Target, Abasic site processing protein: MCGRFTITSPPEAMRGLFGYVDQPNFPPRYNIAPTQPVPIVLFEGGRRRFLLVRWGLVPSWAKEMPQSLLINARAETIAEKPSFRGAFRHHRALMPADGFYEWKTVGKGTKQPFLIRRRDGKPFAMAAIWDTWMPSGGSELDSCAVVTTEANETLAPIHHRMPVILDEKDWPRWLDPAATEKELLALLRPAPDDLLEAIPVSTRINRVANDDASLQTPELVAPESEKPARKKAPEPDTRQMGLF

Starting minibinder: DEYEEFANIMKKFLGDEYDEEDYKQFYMMLEFARDRGFNWRQFRRFLEYNLGGLLTEEHYEEIRRFYER

Computed backbone of the complex, before any changes:
């Protein structure tokens, strides 16, 4: 499940690449997790716009905040599922990223986290959908989900799903209000096998509260027999990896 | 209860490919419409906006009968 990512490119570099008219300022974020505000780029009024929205989609008709987080929408069913169909048809966005994280099972109870990023070090766009929840008598909430697909050959040894990463030439079609369902679905495919690299990183990424550059330093998980004894502290939230 | 009745109507239309969470979502669309005081025309436009070609005219007529009872 695609439930962690990072944005470390400077704000002006992101603006130059994604072409939004807004001039947001934001720090590097090394460990972005569900429920947190995340940037999306959408097309509205003839322009690309930058918004911060909740990661975890809340449909406009929701009675209350969902107990289950809707952080991913599977490409294979996005046009059918009632939670996603309306947003897929009307509210598409790009989610900018410098990389995302996935966990590989490497032994009993042991997982190796990986940073997955472009080999050329450039940012990319994950396909996303968004919605605005308007509860009766309450404040609006903008929220989003990442569109996912089956893993390509690079990612398959790590995890069976990956985000849909849109080639820059396809961004206008994905954002185009006039695009047909057939055209949109054709964009929702695995990234080319040679686009991404996977870098083993510290299990410090498991704790959402950790958010520093050292999280991206290459590191292999220690063998099970060498693991330090530890107290039963709250674990980093990895439940998202297996829920979808 | 009303949820079970509406869910059964939707299950007739959509079959086994949808799960219980999906039928809760369809019912929440109905609850949303009633909370906002939608008449049938407004509720139908809401459904068309979100669902598009998922439902047929015959399906909308059955939903209408349920909504307006």

All structures and binding effects here are computed estimates that await experimental testing.

## Step 1

How does the binder variant Q25→W/F26→Y/H59→D stack up against the starting design?

Far behind it in predicted binding. Originally, binder Q25 hydrogen-bonds to target W61 and joins F26 against target P82, while binder H59 has no steady contact. The variant cannot be placed reliably, so the cause is unclear.

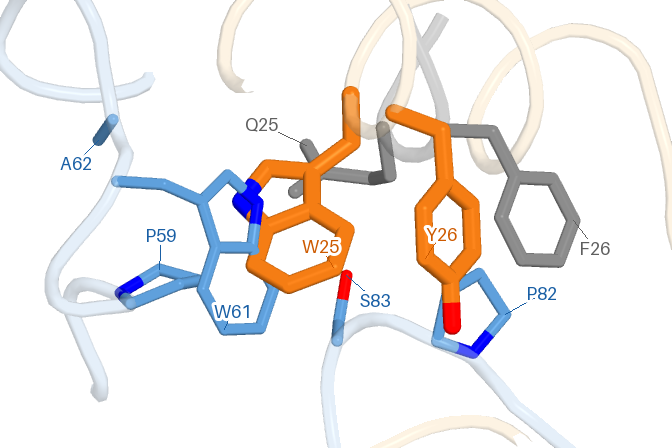
Q25→W/F26→Y overlaid on the earlier pose near target W61 and P82, with old side chains gray, new ones orange and target residues blue. Throughout, dashed lines are the polar contacts of just the one model drawn; the text goes by what most predictions agree on, which may be fewer bonds.

## Step 2

Is F6→Y/M28→A favourable or unfavourable for binding?

Favourable, as modelled, and this becomes the running best. Binder position 6, in helix 1, has no lasting contact either way. Binder M28 grazes target W61 and K63, and alanine grazes only W61. These contacts do not explain the gain.

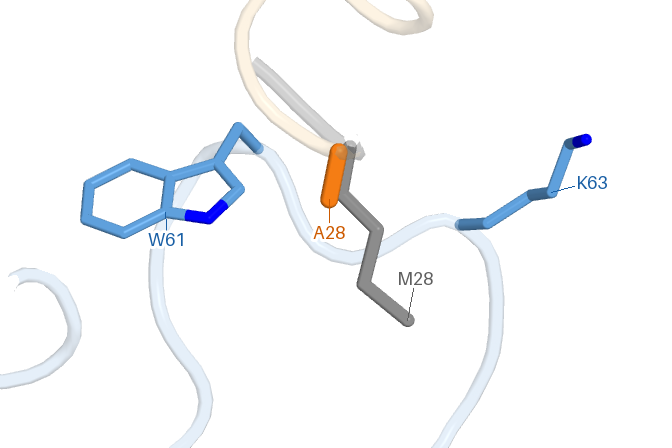
M28→A beside target W61 and K63.

## Step 3

Would you keep Y18→K/Y49→H/N50→S or drop it?

Drop it; predicted binding suffers badly, with no dependable pose. Beforehand, binder Y18 lies against target E80 and P82, while binder Y49 and N50 bond helix 3 to target G86, R89 and H90. No single mutation can be blamed.

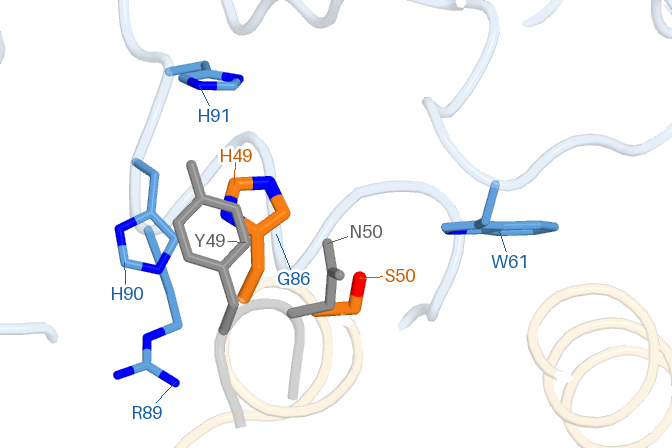
Y49→H/N50→S near target W61, G86, R89 and H90.

## Step 4

How does F46→L fare compared with the running best?

It fares worse in the prediction. Binder F46 rests on target W61, and leucine loses that contact. Binder N50 gains a hydrogen bond to W61, but backbone bonds to target G86 and R85 disappear. The aromatic ring may help seat helix 3.

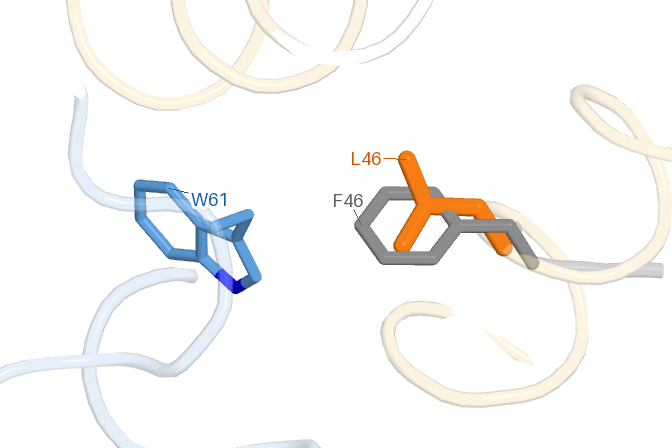
F46→L beside target W61.

## Step 5

Does D22→G/M29→F/L51→V impair binding?

Yes, predicted binding is severely impaired, and the pose becomes uncertain. Glycine removes the charge that pairs binder D22 with target K81. Binder M29, which touches target W61 and P82, and L51, whose backbone bonds to target R85, may also contribute.

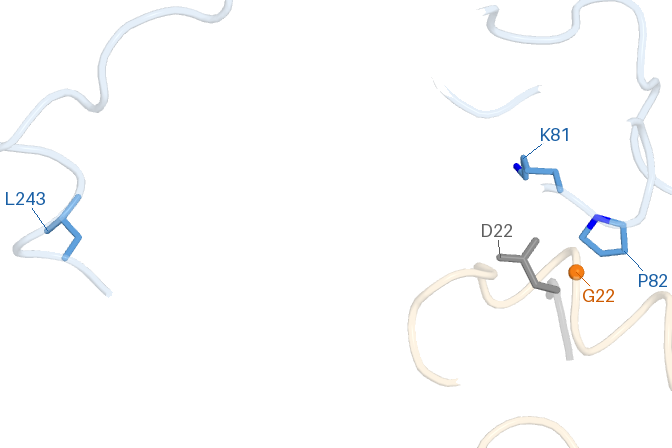
D22→G near target K81 and P82.

## Step 6

How does F46→I/G53→Q/L54→F stack up against the running best?

Far behind it, with no trustworthy computed pose. Isoleucine removes the ring facing target W61, while both loop mutations add bulk beside target R85. Either lost packing or crowding could be responsible.

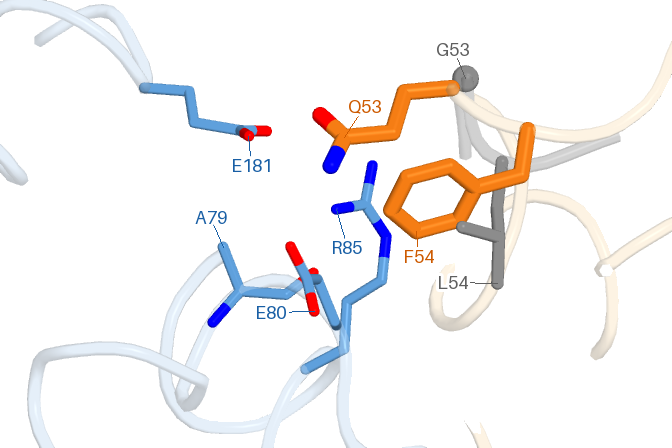
G53→Q/L54→F overlaid on the earlier pose near target A79, E80 and R85.

## Step 7

Is L51→W favourable or unfavourable?

Unfavourable for predicted binding. Binder L51 hydrogen-bonds through its backbone to target R85; tryptophan instead leans on target P82 and R85. The added packing apparently fails to make up for that bond.

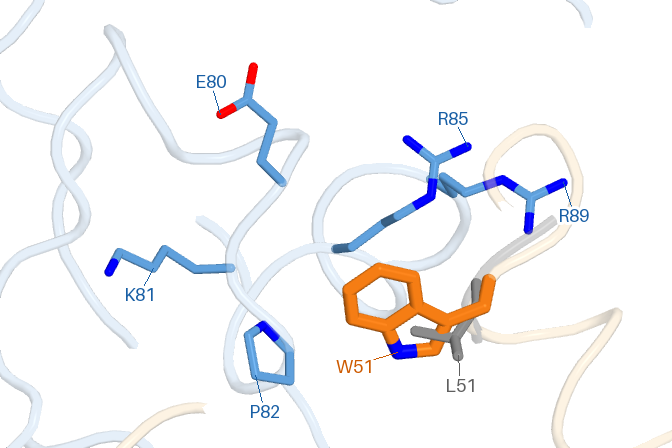
L51→W near target P82 and R85.

## Step 8

Would you keep M29→F or drop it?

Drop it; computed binding falls sharply, and no convincing pose emerges. Binder M29 fits against target W61 and P82, where flexible methionine probably adopts a shape that a rigid ring cannot. This mutation alone could account for step 5.

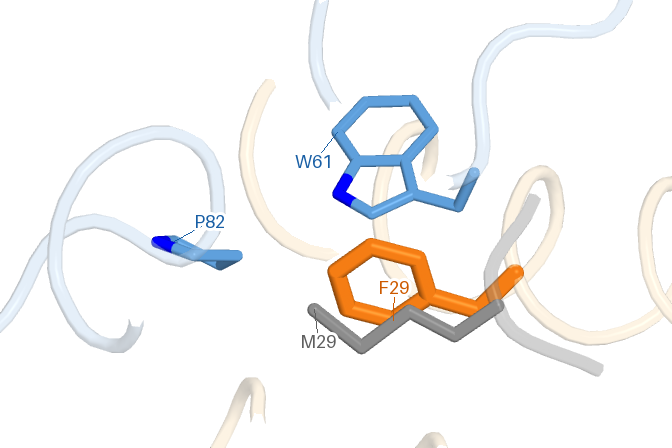
M29→F beside target W61 and P82.

## Step 9

How does L14→F/N50→D fare against the target?

Much worse, as modelled, with its placement unresolved. Binder L14 has no steady contact, but N50 nestles against target W61 and G86. Burying a charge there could be costly, though the mutations are not tested separately.

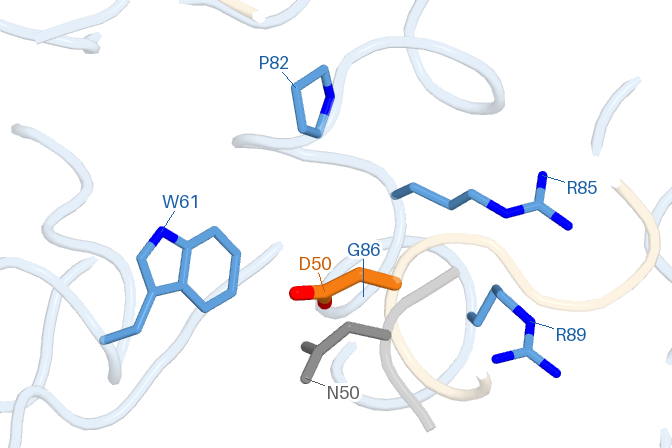
N50→D overlaid on the earlier pose near target W61 and G86.

## Step 10

Does F26→M/R36→N/F46→W impair binding?

Yes, greatly, and the predicted pose is unreliable. The mutations remove a ring from target P82, shorten a side chain that hydrogen-bonds to target M134 and S136, and enlarge the ring against target W61. Any of these might hurt.

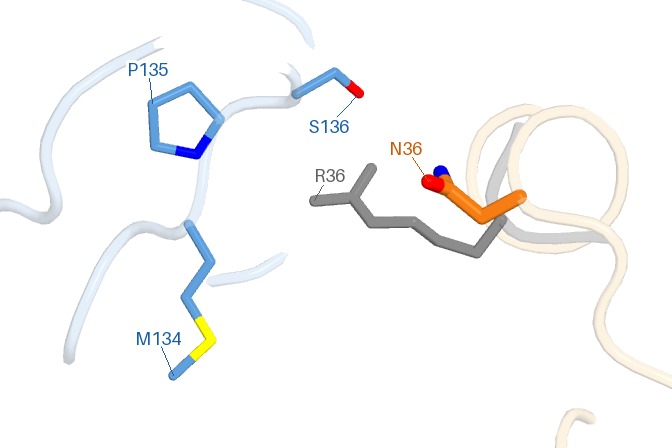
R36→N overlaid on the earlier pose near target M134, P135 and S136.

## Step 11

How does Q25→W/F26→Y/E48→D stack up against the running best?

Ahead of it in predicted binding, so all three mutations carry forward. Binder Q25 touches only target P82, whereas tryptophan spreads across target P59, W61, P66, L70, P82 and S83. Covering this largely nonpolar patch plausibly drives the gain, since binder Y26 and D48 simply retain their predecessors' contacts. Elsewhere, binder N50 gains a hydrogen bond to target W61, and Y18 releases target E80 and P82.

Step 1 shares Q25→W/F26→Y, so its loss may reflect H59→D or the absence of F6→Y/M28→A/E48→D.

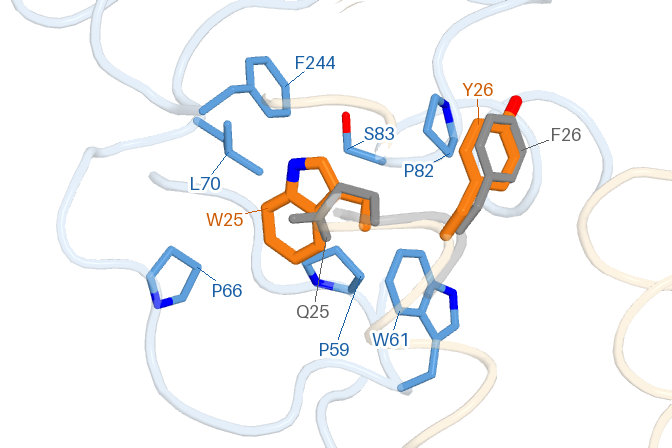
Q25→W/F26→Y near target P59, W61, P66, L70 and P82.

## Step 12

Is D22→F/L51→Y favourable or unfavourable?

Strongly unfavourable in the prediction, with no settled pose. Phenylalanine cannot preserve binder D22's salt bridge to target K81. Both original residues also touch target P82, which the new rings might crowd.

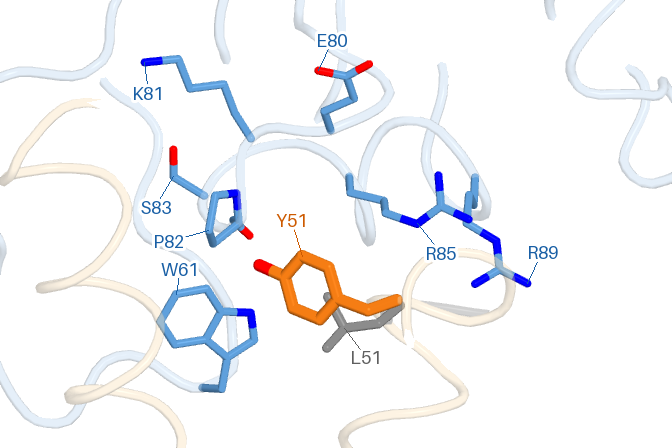
L51→Y near target K81, P82 and R85.

## Step 13

Would you keep W25→A/F46→L or drop it?

Drop it; expected binding suffers heavily. Alanine reaches only target W61 and P82, giving up most of tryptophan's patch. Binder L46 still touches W61, but N50 loses its backbone bond to target G86, as in step 4. Both mutations probably contribute.

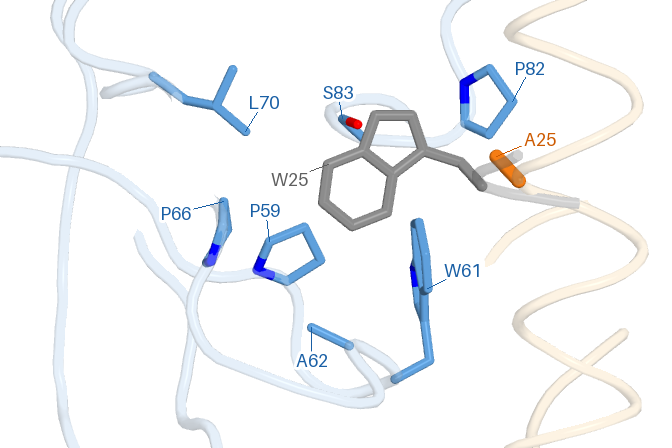
W25→A near target P59, W61, P66, L70 and P82.

## Step 14

How does E21→D/Y26→K/F32→H fare compared with the running best?

Far worse, with no credible modelled pose. Binder E21 lacks a steady contact, but Y26 and F32 cover target P82 and W61, respectively. More polar replacements may suit those rings poorly.

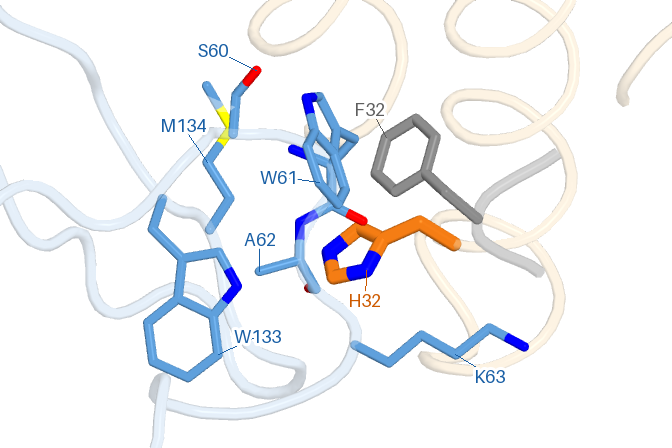
F32→H near target W61, K63 and M134.

## Step 15

Does G53→P/L54→R impair binding?

Yes, predicted binding is impaired. Binder L54 rests against target R85. Arginine adds a hydrogen bond to target E80's backbone but brings positive charge close to R85, likely causing repulsion. Proline only brushes the target. Binder W25 also trades target L70 for A62, and binder N50 loses its bond to target W61.

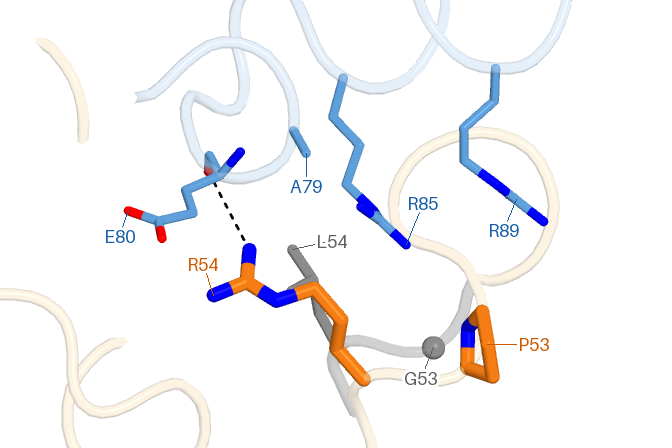
G53→P/L54→R near target E80, R85 and R89.

## Step 16

How does D19→S/F32→L stack up against the running best?

Far behind it in computed binding, and without a reliable pose. Serine removes the charge pairing binder D19 with target K81, and leucine removes a ring from target W61. Either loss could matter.

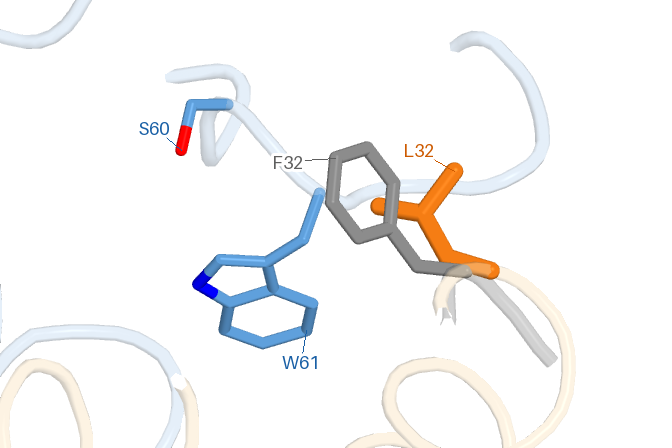
F32→L overlaid on the earlier pose near target S60 and W61.

## Step 17

Is F32→R/Y49→F/G52→M favourable or unfavourable?

Very unfavourable, as predicted, leaving the pose in doubt. Arginine introduces charge beside target W61, and phenylalanine removes a hydroxyl near target H90. Binder G52's backbone bonds to target R85, possibly through a turn that needs glycine.

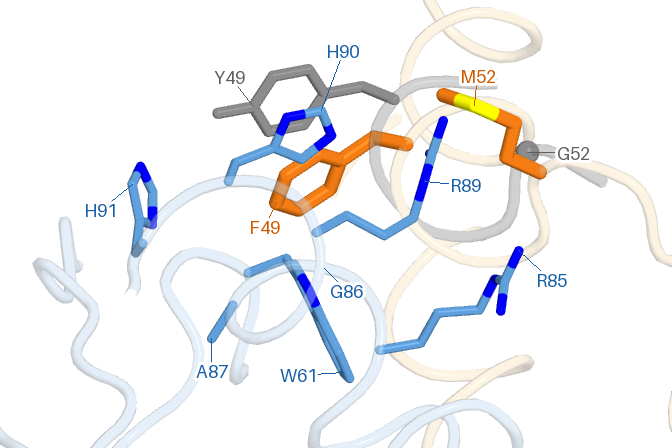
Y49→F/G52→M overlaid on the earlier pose near target R85, R89 and H90.

## Step 18

Would you keep E17→K or drop it?

Keep it; predicted binding improves. Binder E17, in a loop, has no stable contact, whereas lysine forms a salt bridge with target E80. With nothing else mutated, this charge pairing is the likely reason.

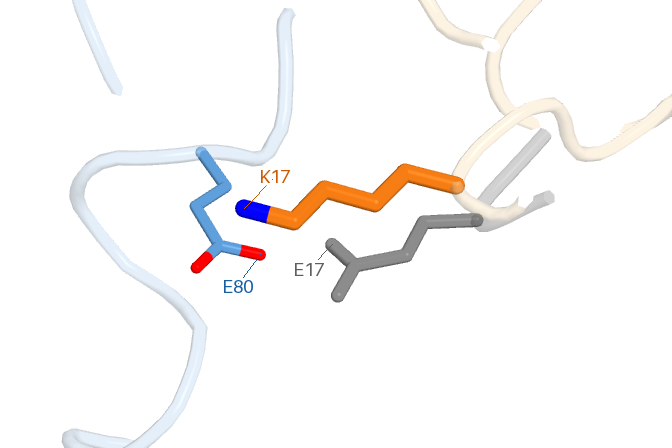
E17→K beside target E80.

## What the predictions favour

The best design carries F6→Y/E17→K/Q25→W/F26→Y/M28→A/E48→D. Its interface is confidently modelled, and it is predicted to bind far better than the start.

Final minibinder: DEYEEYANIMKKFLGDKYDEEDYKWYYAMLEFARDRGFNWRQFRRFLDYNLGGLLTEEHYEEIRRFYER

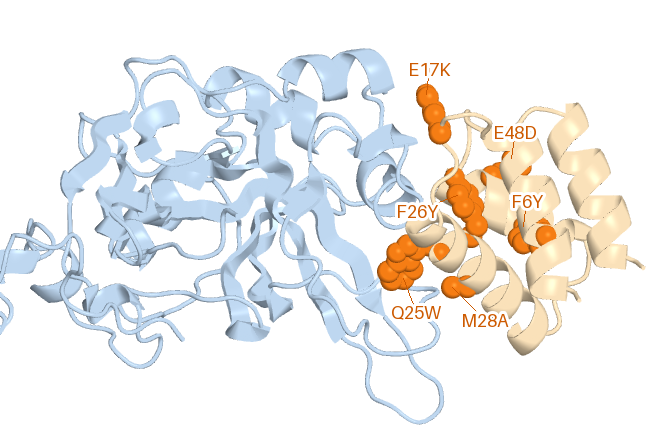
The final complex, with the target pale blue, the binder pale orange and side chains that differ from the start as orange spheres.

The predictions favour a close nonpolar fit around target W61 and P82: a broad tryptophan at binder position 25, flexible methionine at 29, and aromatic rings at 26, 32 and 46. Around this core, binder K17, D22 and E31 complement the charges of target E80, K81 and K63. Binder residues 48 to 52 offer backbone hydrogen bonds to target R85, G86, R89 and H90, with neutral N50 and leucines at 51 and 54 completing the binder's fit.

Single mutations support binder K17, M29, F46 and L51; the other preferences rest on grouped mutations or contacts alone. The predictions discourage a rigid ring at 29, bulky aromatics at 51 and leucine at 46 and, more tentatively, losing the acid at 22, shrinking 25, replacing F32 or putting positive charge beside target R85.